Reshaping a nanobody against Helicobacter acyl carrier protein

The nanobody covers a patch of loops on Helicobacter acyl carrier protein, where acidic side chains lie beside a few hydrophobic ones.

Target sequence: MEIVEKLFQEIGREDVTRDMEDLLEDGIIDSVDVIAFLSAAEKYYNKPISADFIEFDSFSNFANIRAMLDRALQGQ

Starting nanobody: EVQLVESGGGLVQAGGSLGLSCSASGLTSRISVMGWYRQAPGKQREFVARIANAGRTKYADTVKGRFTISRDNAKNTVYLQMNSLKPEDTAVYYCSSLVRYSGEYWGQGTLVTVSS

The two are predicted to dock like this:
């Protein structure tokens, strides 16, 4: 949870907060934000993150984003 | 920067209907979501309804089936149609907007009083 907030702040989206739902579905974030977020995550973890781990609801809320990161990083 | 102006509040008898509106001005092209919250005296502000730019809506369970949120994109205005009003709906109703990169903006509120 804390790391997702920090990554949004890193890409200039501190307006995106942990209590928000339907982030991508309602246009609170867009595909450019998703790409920037994944790039910031790769830099932070120093590991590539494959888009293959992204499901249609992976960017709906902080919990789903964290679950996607956990799958992509395999226990990191 | 976004400014929000509510209107339509007033006194209505239980079982009646009332329509609220909220007009947005300023950086309206960056608005992603607009909505309504309410606060009764001595209680926490609570979510009522929201509508996304593309038209998707969401409602609090306490108002589902009685309240309808809608928008007029040409006027940058959102509406809250409130039907089957109950005394428990008495509150100050606040319009909100979520603006990309800037955060959340609020109106000053409009009082709705539902008498039994």
């Amino acid at each position: 949870m804390e790391i997702v907030e920090k990554l949004f702040q890193e890409i200039g989206r501190e307006d995106v907060t942990r209590d928000m739902e339907d982030l991508l579905e309602d246009g609170i974030i867009d595909s450019v934000d998703v790409i920037a977020f994944l790039s910031a995550a790769e830099k932070y973890y120093n590991k590539p993150i494959s888009a293959d781990f992204i499901e249609f609801d992976s960017f709906s809320n902080f919990a789903n984003i964290r679950a996607m990161l956990d799958r992509a990083l395999q226990g990191q | 920067e976004v400014q929000l102006v509510e209107s339509g509040g007033g006194l209505v008898q239980a079982g009646g209907s009332l329509g609220l509106s909220c007009s947005a001005s300023g950086l309206t092209s960056r608005i992603s979501v607009m909505g309504w919250y309410r606060q009764a005296p001595g209680k926490q502000r609570e979510f009522v309804a929201r509508i996304a730019n593309a038209g998707r809506t969401k409602y609090a369970d306490t108002v589902k089936g009685r309240f309808t949120i809608s928008r007029d994109n040409a006027k940058n205005t959102v509406y809250l149609q409130m039907n089957s009003l109950k005394p428990e709906d008495t509150a100050v109703y606040y319009c909100s907007s979520l603006v990309r990169y800037s955060g959340e903006y609020w109106g000053q509120g409009t009082l709705v009083t539902v008498s039994s």

Every structure and binding outcome here is a computed prediction, not a measurement. Numbering runs sequentially along each chain, rather than by an antibody scheme. Each candidate makes one replacement in the baseline, the best nanobody so far, and is compared with it. The nanobody's binding loops are CDR1, CDR2 and CDR3.

Problem: S32 in CDR1 rests against the target's I28. Is S32W predicted to make the nanobody a weaker binder?

Solution: Yes, far weaker, and the baseline stays. The candidate finds no reliable placement on the target. Tryptophan's double ring probably needs more room than serine leaves.

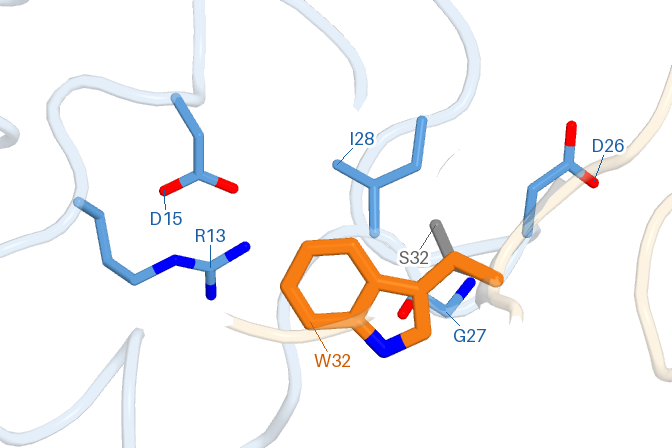
S32W overlaid on the baseline pose near target R13, D15, D26, G27 and I28, with the old side chain gray, the new one orange and target residues blue. The close-ups each come from a single predicted structure, whose polar contacts are dashed; the discussion ignores those that don't recur across predictions.

Problem: E104 in CDR3 has no stable contact with the target. Would the nanobody be expected to bind better or worse after E104R?

Solution: Better, so E104R joins the baseline. R104 forms a salt bridge with the target's D19. Reversing the charge likely turns an acid facing an acidic surface into a partner for it.

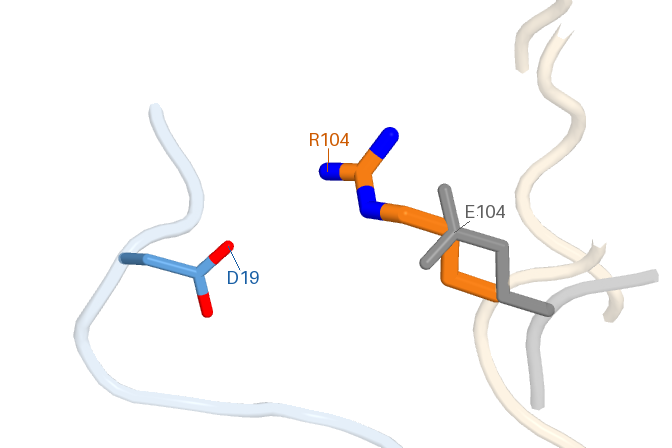
E104R with target D19.

Problem: Y101 in CDR3 lies against the target's R13 and makes a backbone hydrogen bond to its D15. Is predicted binding preserved, improved or reduced following Y101K?

Solution: Reduced, and tyrosine stays. K101 keeps both contacts, but the bridge from nanobody R104 to target D19 disappears. That loss may be the cost, along with putting a positive charge where an aromatic ring lay against arginine.

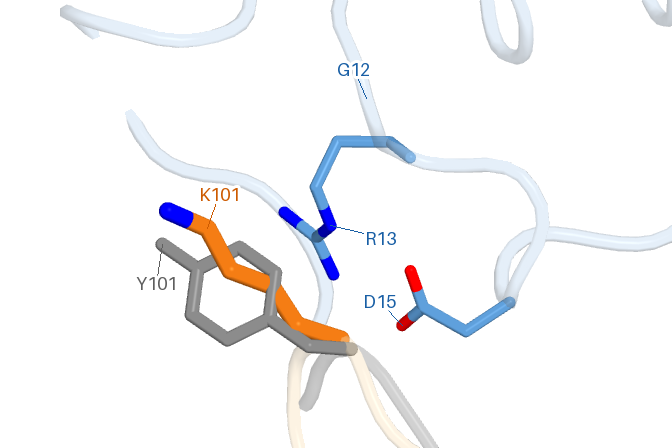
Y101K with target G12, R13 and D15.

Problem: R56 in CDR2 forms salt bridges with the target's D22 and D26. In the model, is complex formation favoured or disfavoured by R56H?

Solution: Disfavoured, so arginine remains. H56 manages only a hydrogen bond to D26, which nanobody V33 now touches too. Shorter and mostly uncharged, histidine seems unable to hold both acids.

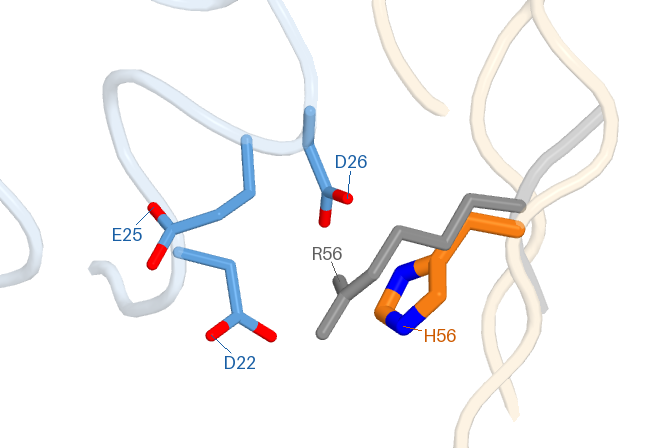
R56H with target D22, E25 and D26.

Problem: V33 in CDR1 sits against the target's I28. Does V33I weaken predicted binding?

Solution: Yes, and valine is kept. I33 touches both I28 and D26, while nanobody R100 gains contact with I28 but loses its hydrogen bond to the backbone of target G27. The extra carbon may disturb a close fit.

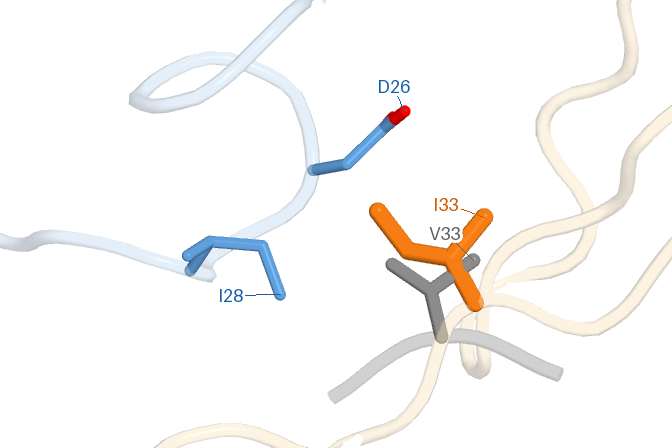
V33I with target D26 and I28.

Problem: R100 in CDR3 forms salt bridges with the target's D30 and D33 and hydrogen bonds to the backbone of G27 and I28, while lying near the like-charged R13. Should the nanobody bind better or worse after R100K?

Solution: Neither, as predicted binding is similar, and the baseline stays. K100 keeps the D30 bridge and leans on R13, but loses the D33 bridge and the backbone bonds. Retaining the positive charge may be enough.

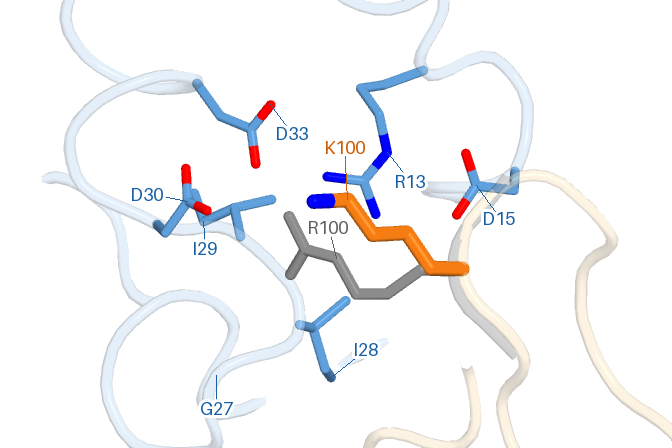
R100K with target R13, G27, I28, D30 and D33.

Problem: V33 in CDR1 provides a hydrophobic contact with the target's I28. Is modelled binding preserved, improved or reduced following V33K?

Solution: Greatly reduced, so the replacement is dropped. No dependable complex emerges. Despite the acids nearby, a long, charged side chain probably fits poorly where compact valine meets I28.

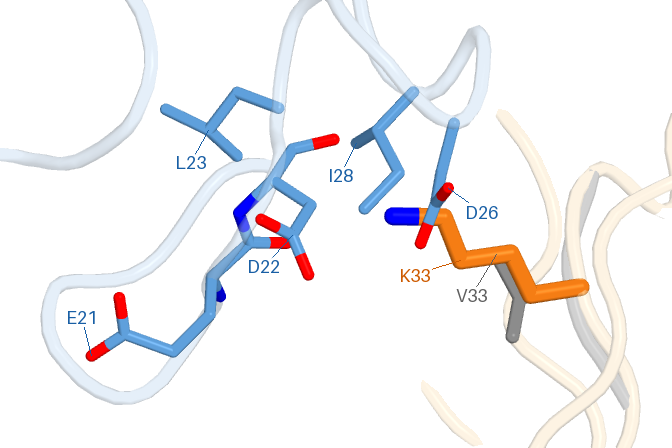
V33K overlaid on the baseline pose near target D22, L23, D26 and I28.

Problem: R100 in CDR3 pairs with the target's D30 and D33 and bonds to its backbone at G27 and I28. Is predicted complex formation favoured or disfavoured by R100L?

Solution: Strongly disfavoured, and arginine stays. The model cannot place this candidate with confidence. Leucine offers neither charge nor side-chain hydrogen bonds, and since lysine is tolerated, the missing charge is the likely cause.

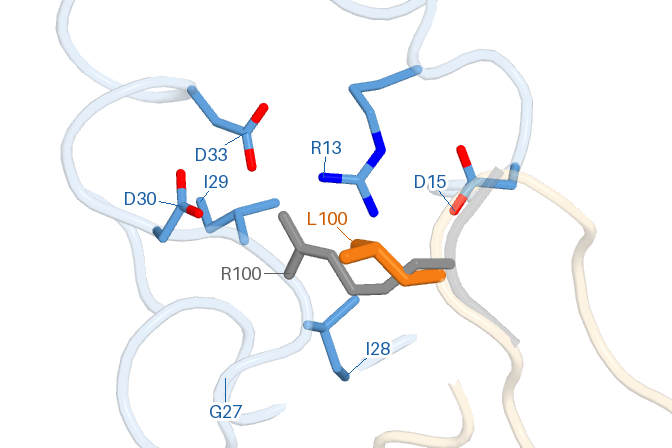
R100L overlaid on the baseline pose near target R13, G27, I28, D30 and D33.

Problem: S32 in CDR1 touches the target's I28. Is S32A expected to make the nanobody a weaker binder?

Solution: No, a stronger one, and S32A joins E104R in the baseline. A32 still meets I28, although nanobody R100 loses its hydrogen bond to that residue's backbone. Removing the hydroxyl plausibly gives I28 a more hydrophobic neighbour without adding bulk.

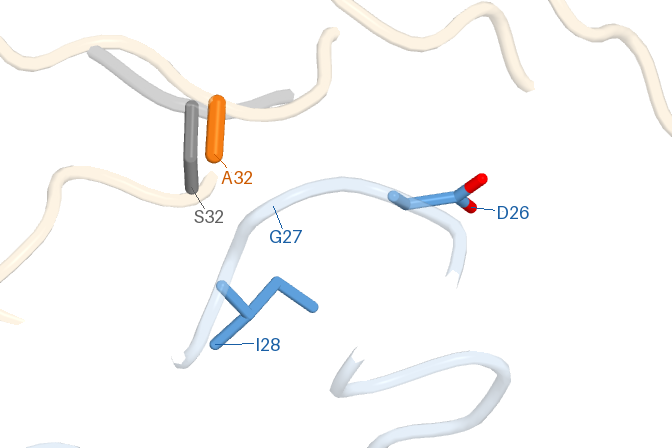
S32A with target D26, G27 and I28.

Problem: L98 in CDR3 nestles against the target's M20 and I28. Would modelled binding be better or worse after L98I?

Solution: Better, and L98I is carried forward. I98 touches the same two residues, so the contacts alone do not explain the gain. Branching closer to the backbone may suit this hydrophobic spot.

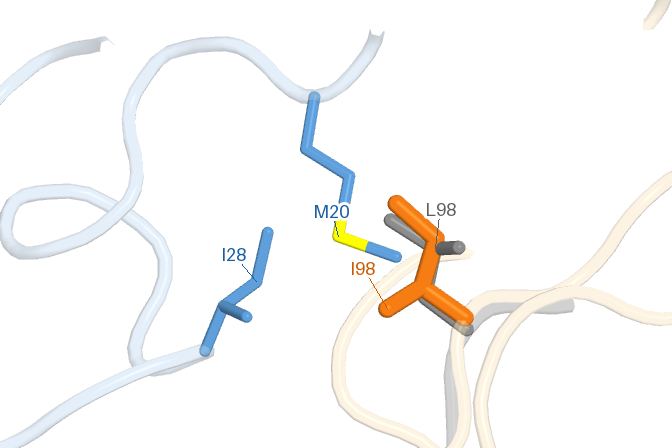
L98I with target M20 and I28.

Problem: A52 in CDR2 lies against the target's D26. Is predicted binding preserved, improved or reduced following A52R?

Solution: Sharply reduced, so alanine stays. R52 touches D26 without forming a salt bridge and hydrogen-bonds to the backbone of target E25, while nanobody V33 also comes against D26. Arginine's bulk probably outweighs any benefit from its charge.

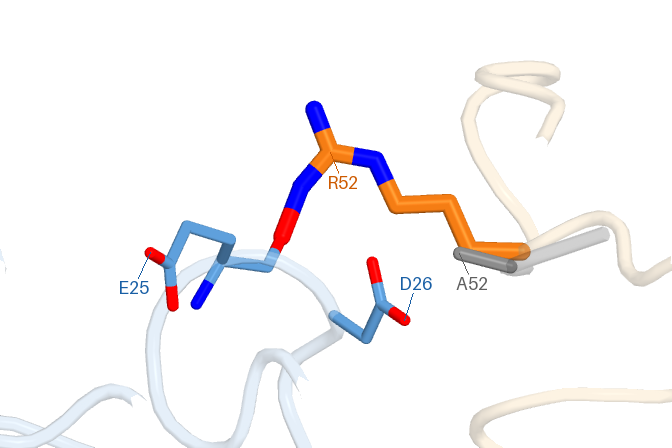
A52R with target E25 and D26.

Problem: V33 in CDR1 still meets the target's I28. In the model, is complex formation favoured or disfavoured by V33M?

Solution: Disfavoured, and the baseline is unchanged. M33 holds no lasting contact with the target. Taken with isoleucine and lysine, this suggests that valine's size and shape matter, beyond being hydrophobic.

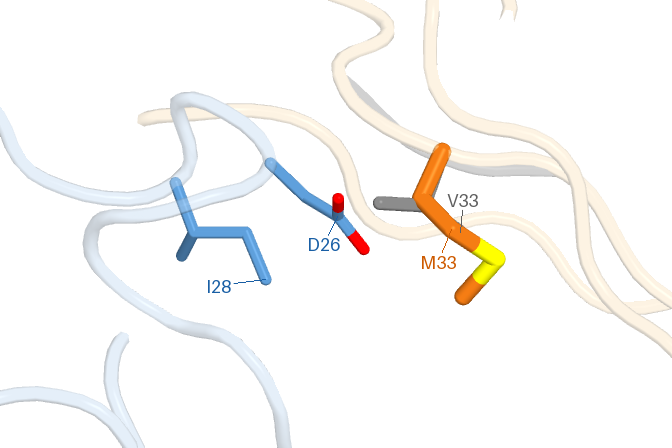
V33M with target D26 and I28.

Problem: T57 in CDR2 makes no consistent contact with the target. Does T57I weaken predicted binding?

Solution: No, it is essentially unchanged, and threonine is retained. I57 also stays clear of the target, which presumably leaves its greater hydrophobicity nothing to act on.

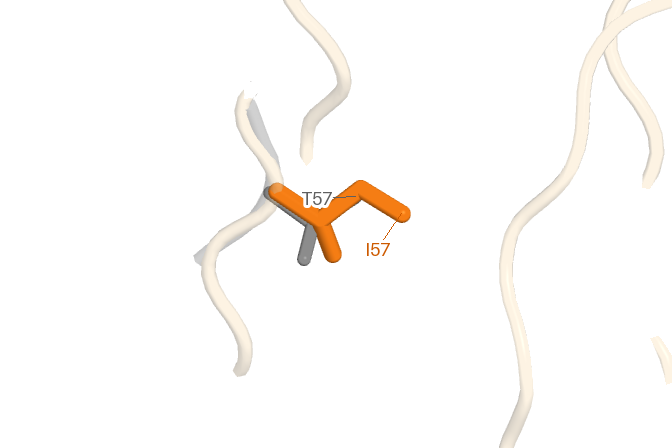
T57I, with no target residue close enough to draw.

Problem: A32 in CDR1 sits against the target's I28. Would the nanobody be expected to bind better or worse after A32Y?

Solution: Far worse, so alanine remains. Y32 lies against the target's G27 instead of I28. As with tryptophan, the ring seems too large for the space that serine and alanine occupy.

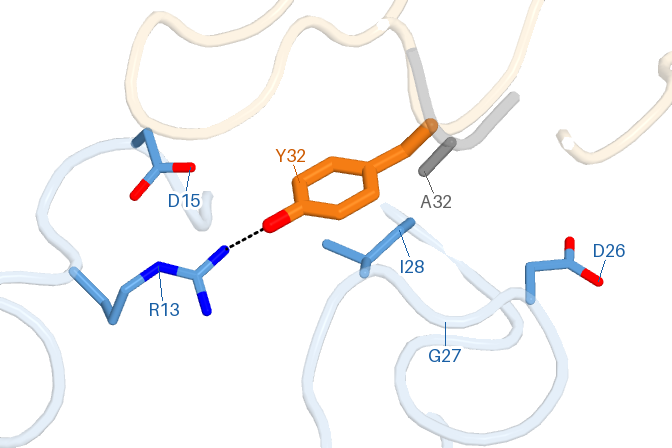
A32Y with target R13, D15, D26, G27 and I28.

Problem: N53 in CDR2 has no regular partner on the target. Is modelled binding preserved, improved or reduced following N53I?

Solution: Preserved, and the baseline stays. I53 finds no partner either, which likely explains the indifference. Nanobody R100 regains its hydrogen bond to the backbone of target I28, with no evident benefit.

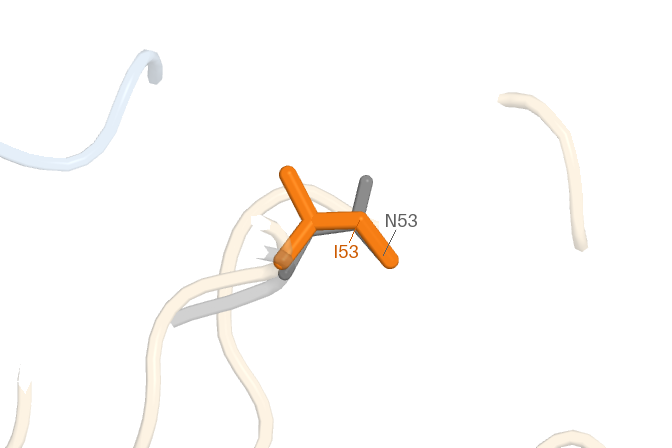
N53I, with no target residue close enough to draw.

Problem: V99 in CDR3 only grazes the target's D15. Is predicted complex formation favoured or disfavoured by V99I?

Solution: Neither, so valine is kept. I99 brushes D15 just as lightly. This side chain appears too peripheral for one more carbon to matter.

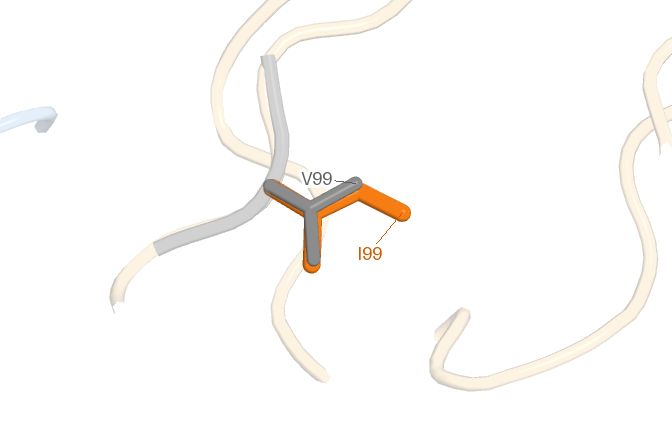
V99I, with no target residue close enough to draw.

Problem: A52 in CDR2 rests on the target's D26. Is A52L predicted to make the nanobody a weaker binder?

Solution: Yes, much weaker, and alanine stays. L52 touches D26, as nanobody V33 now does, but nanobody R56 loses its salt bridge to target D22. Leucine and arginine differ in charge yet both fare badly, which points to size.

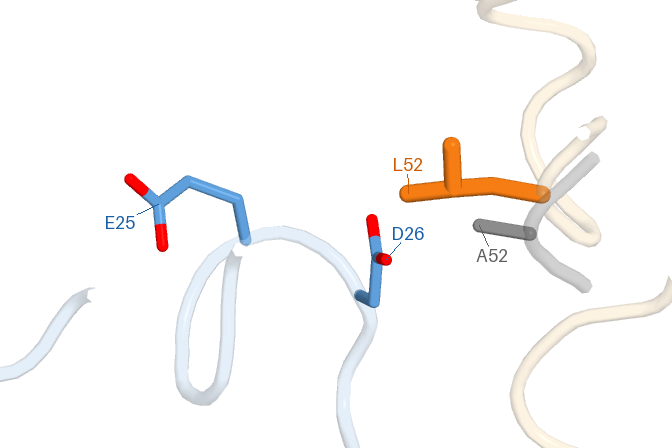
A52L with target E25 and D26.

The best design carries S32A, L98I and E104R. It is predicted to bind far better than the starting nanobody, with a confidently modelled interface.

Final nanobody: EVQLVESGGGLVQAGGSLGLSCSASGLTSRIAVMGWYRQAPGKQREFVARIANAGRTKYADTVKGRFTISRDNAKNTVYLQMNSLKPEDTAVYYCSSIVRYSGRYWGQGTLVTVSS

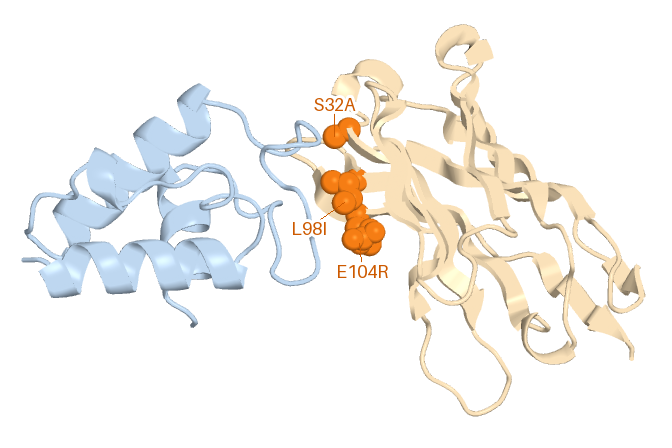
The final complex, with the target pale blue, the nanobody pale orange and the side chains that differ from the start as orange spheres.

For this target, the predictions favour compact hydrophobic side chains around its I28 and M20: alanine at nanobody position 32, valine at 33 and isoleucine at 98. They also favour a small residue at 52, against the target's D26, and tyrosine over lysine at 101, beside the target's R13 and D15.

Around these, they favour positive charges that reach the target's acids. Nanobody R56 bridges D22 and D26, and R104 bridges D19, while R50 and K58 also pair with D22 but are never varied. Position 100 accepts arginine or lysine, each reaching the target's D30 in earlier models, though that contact is not among the final design's main ones.

The predictions argue against large rings at nanobody position 32, enlarging 33 or 52, and giving up the charge at 56 or 100. Isoleucine at 53, 57 or 99 makes little difference. Even on this acidic surface, added positive charge is favoured only where it appears to have both room and an acid to pair with.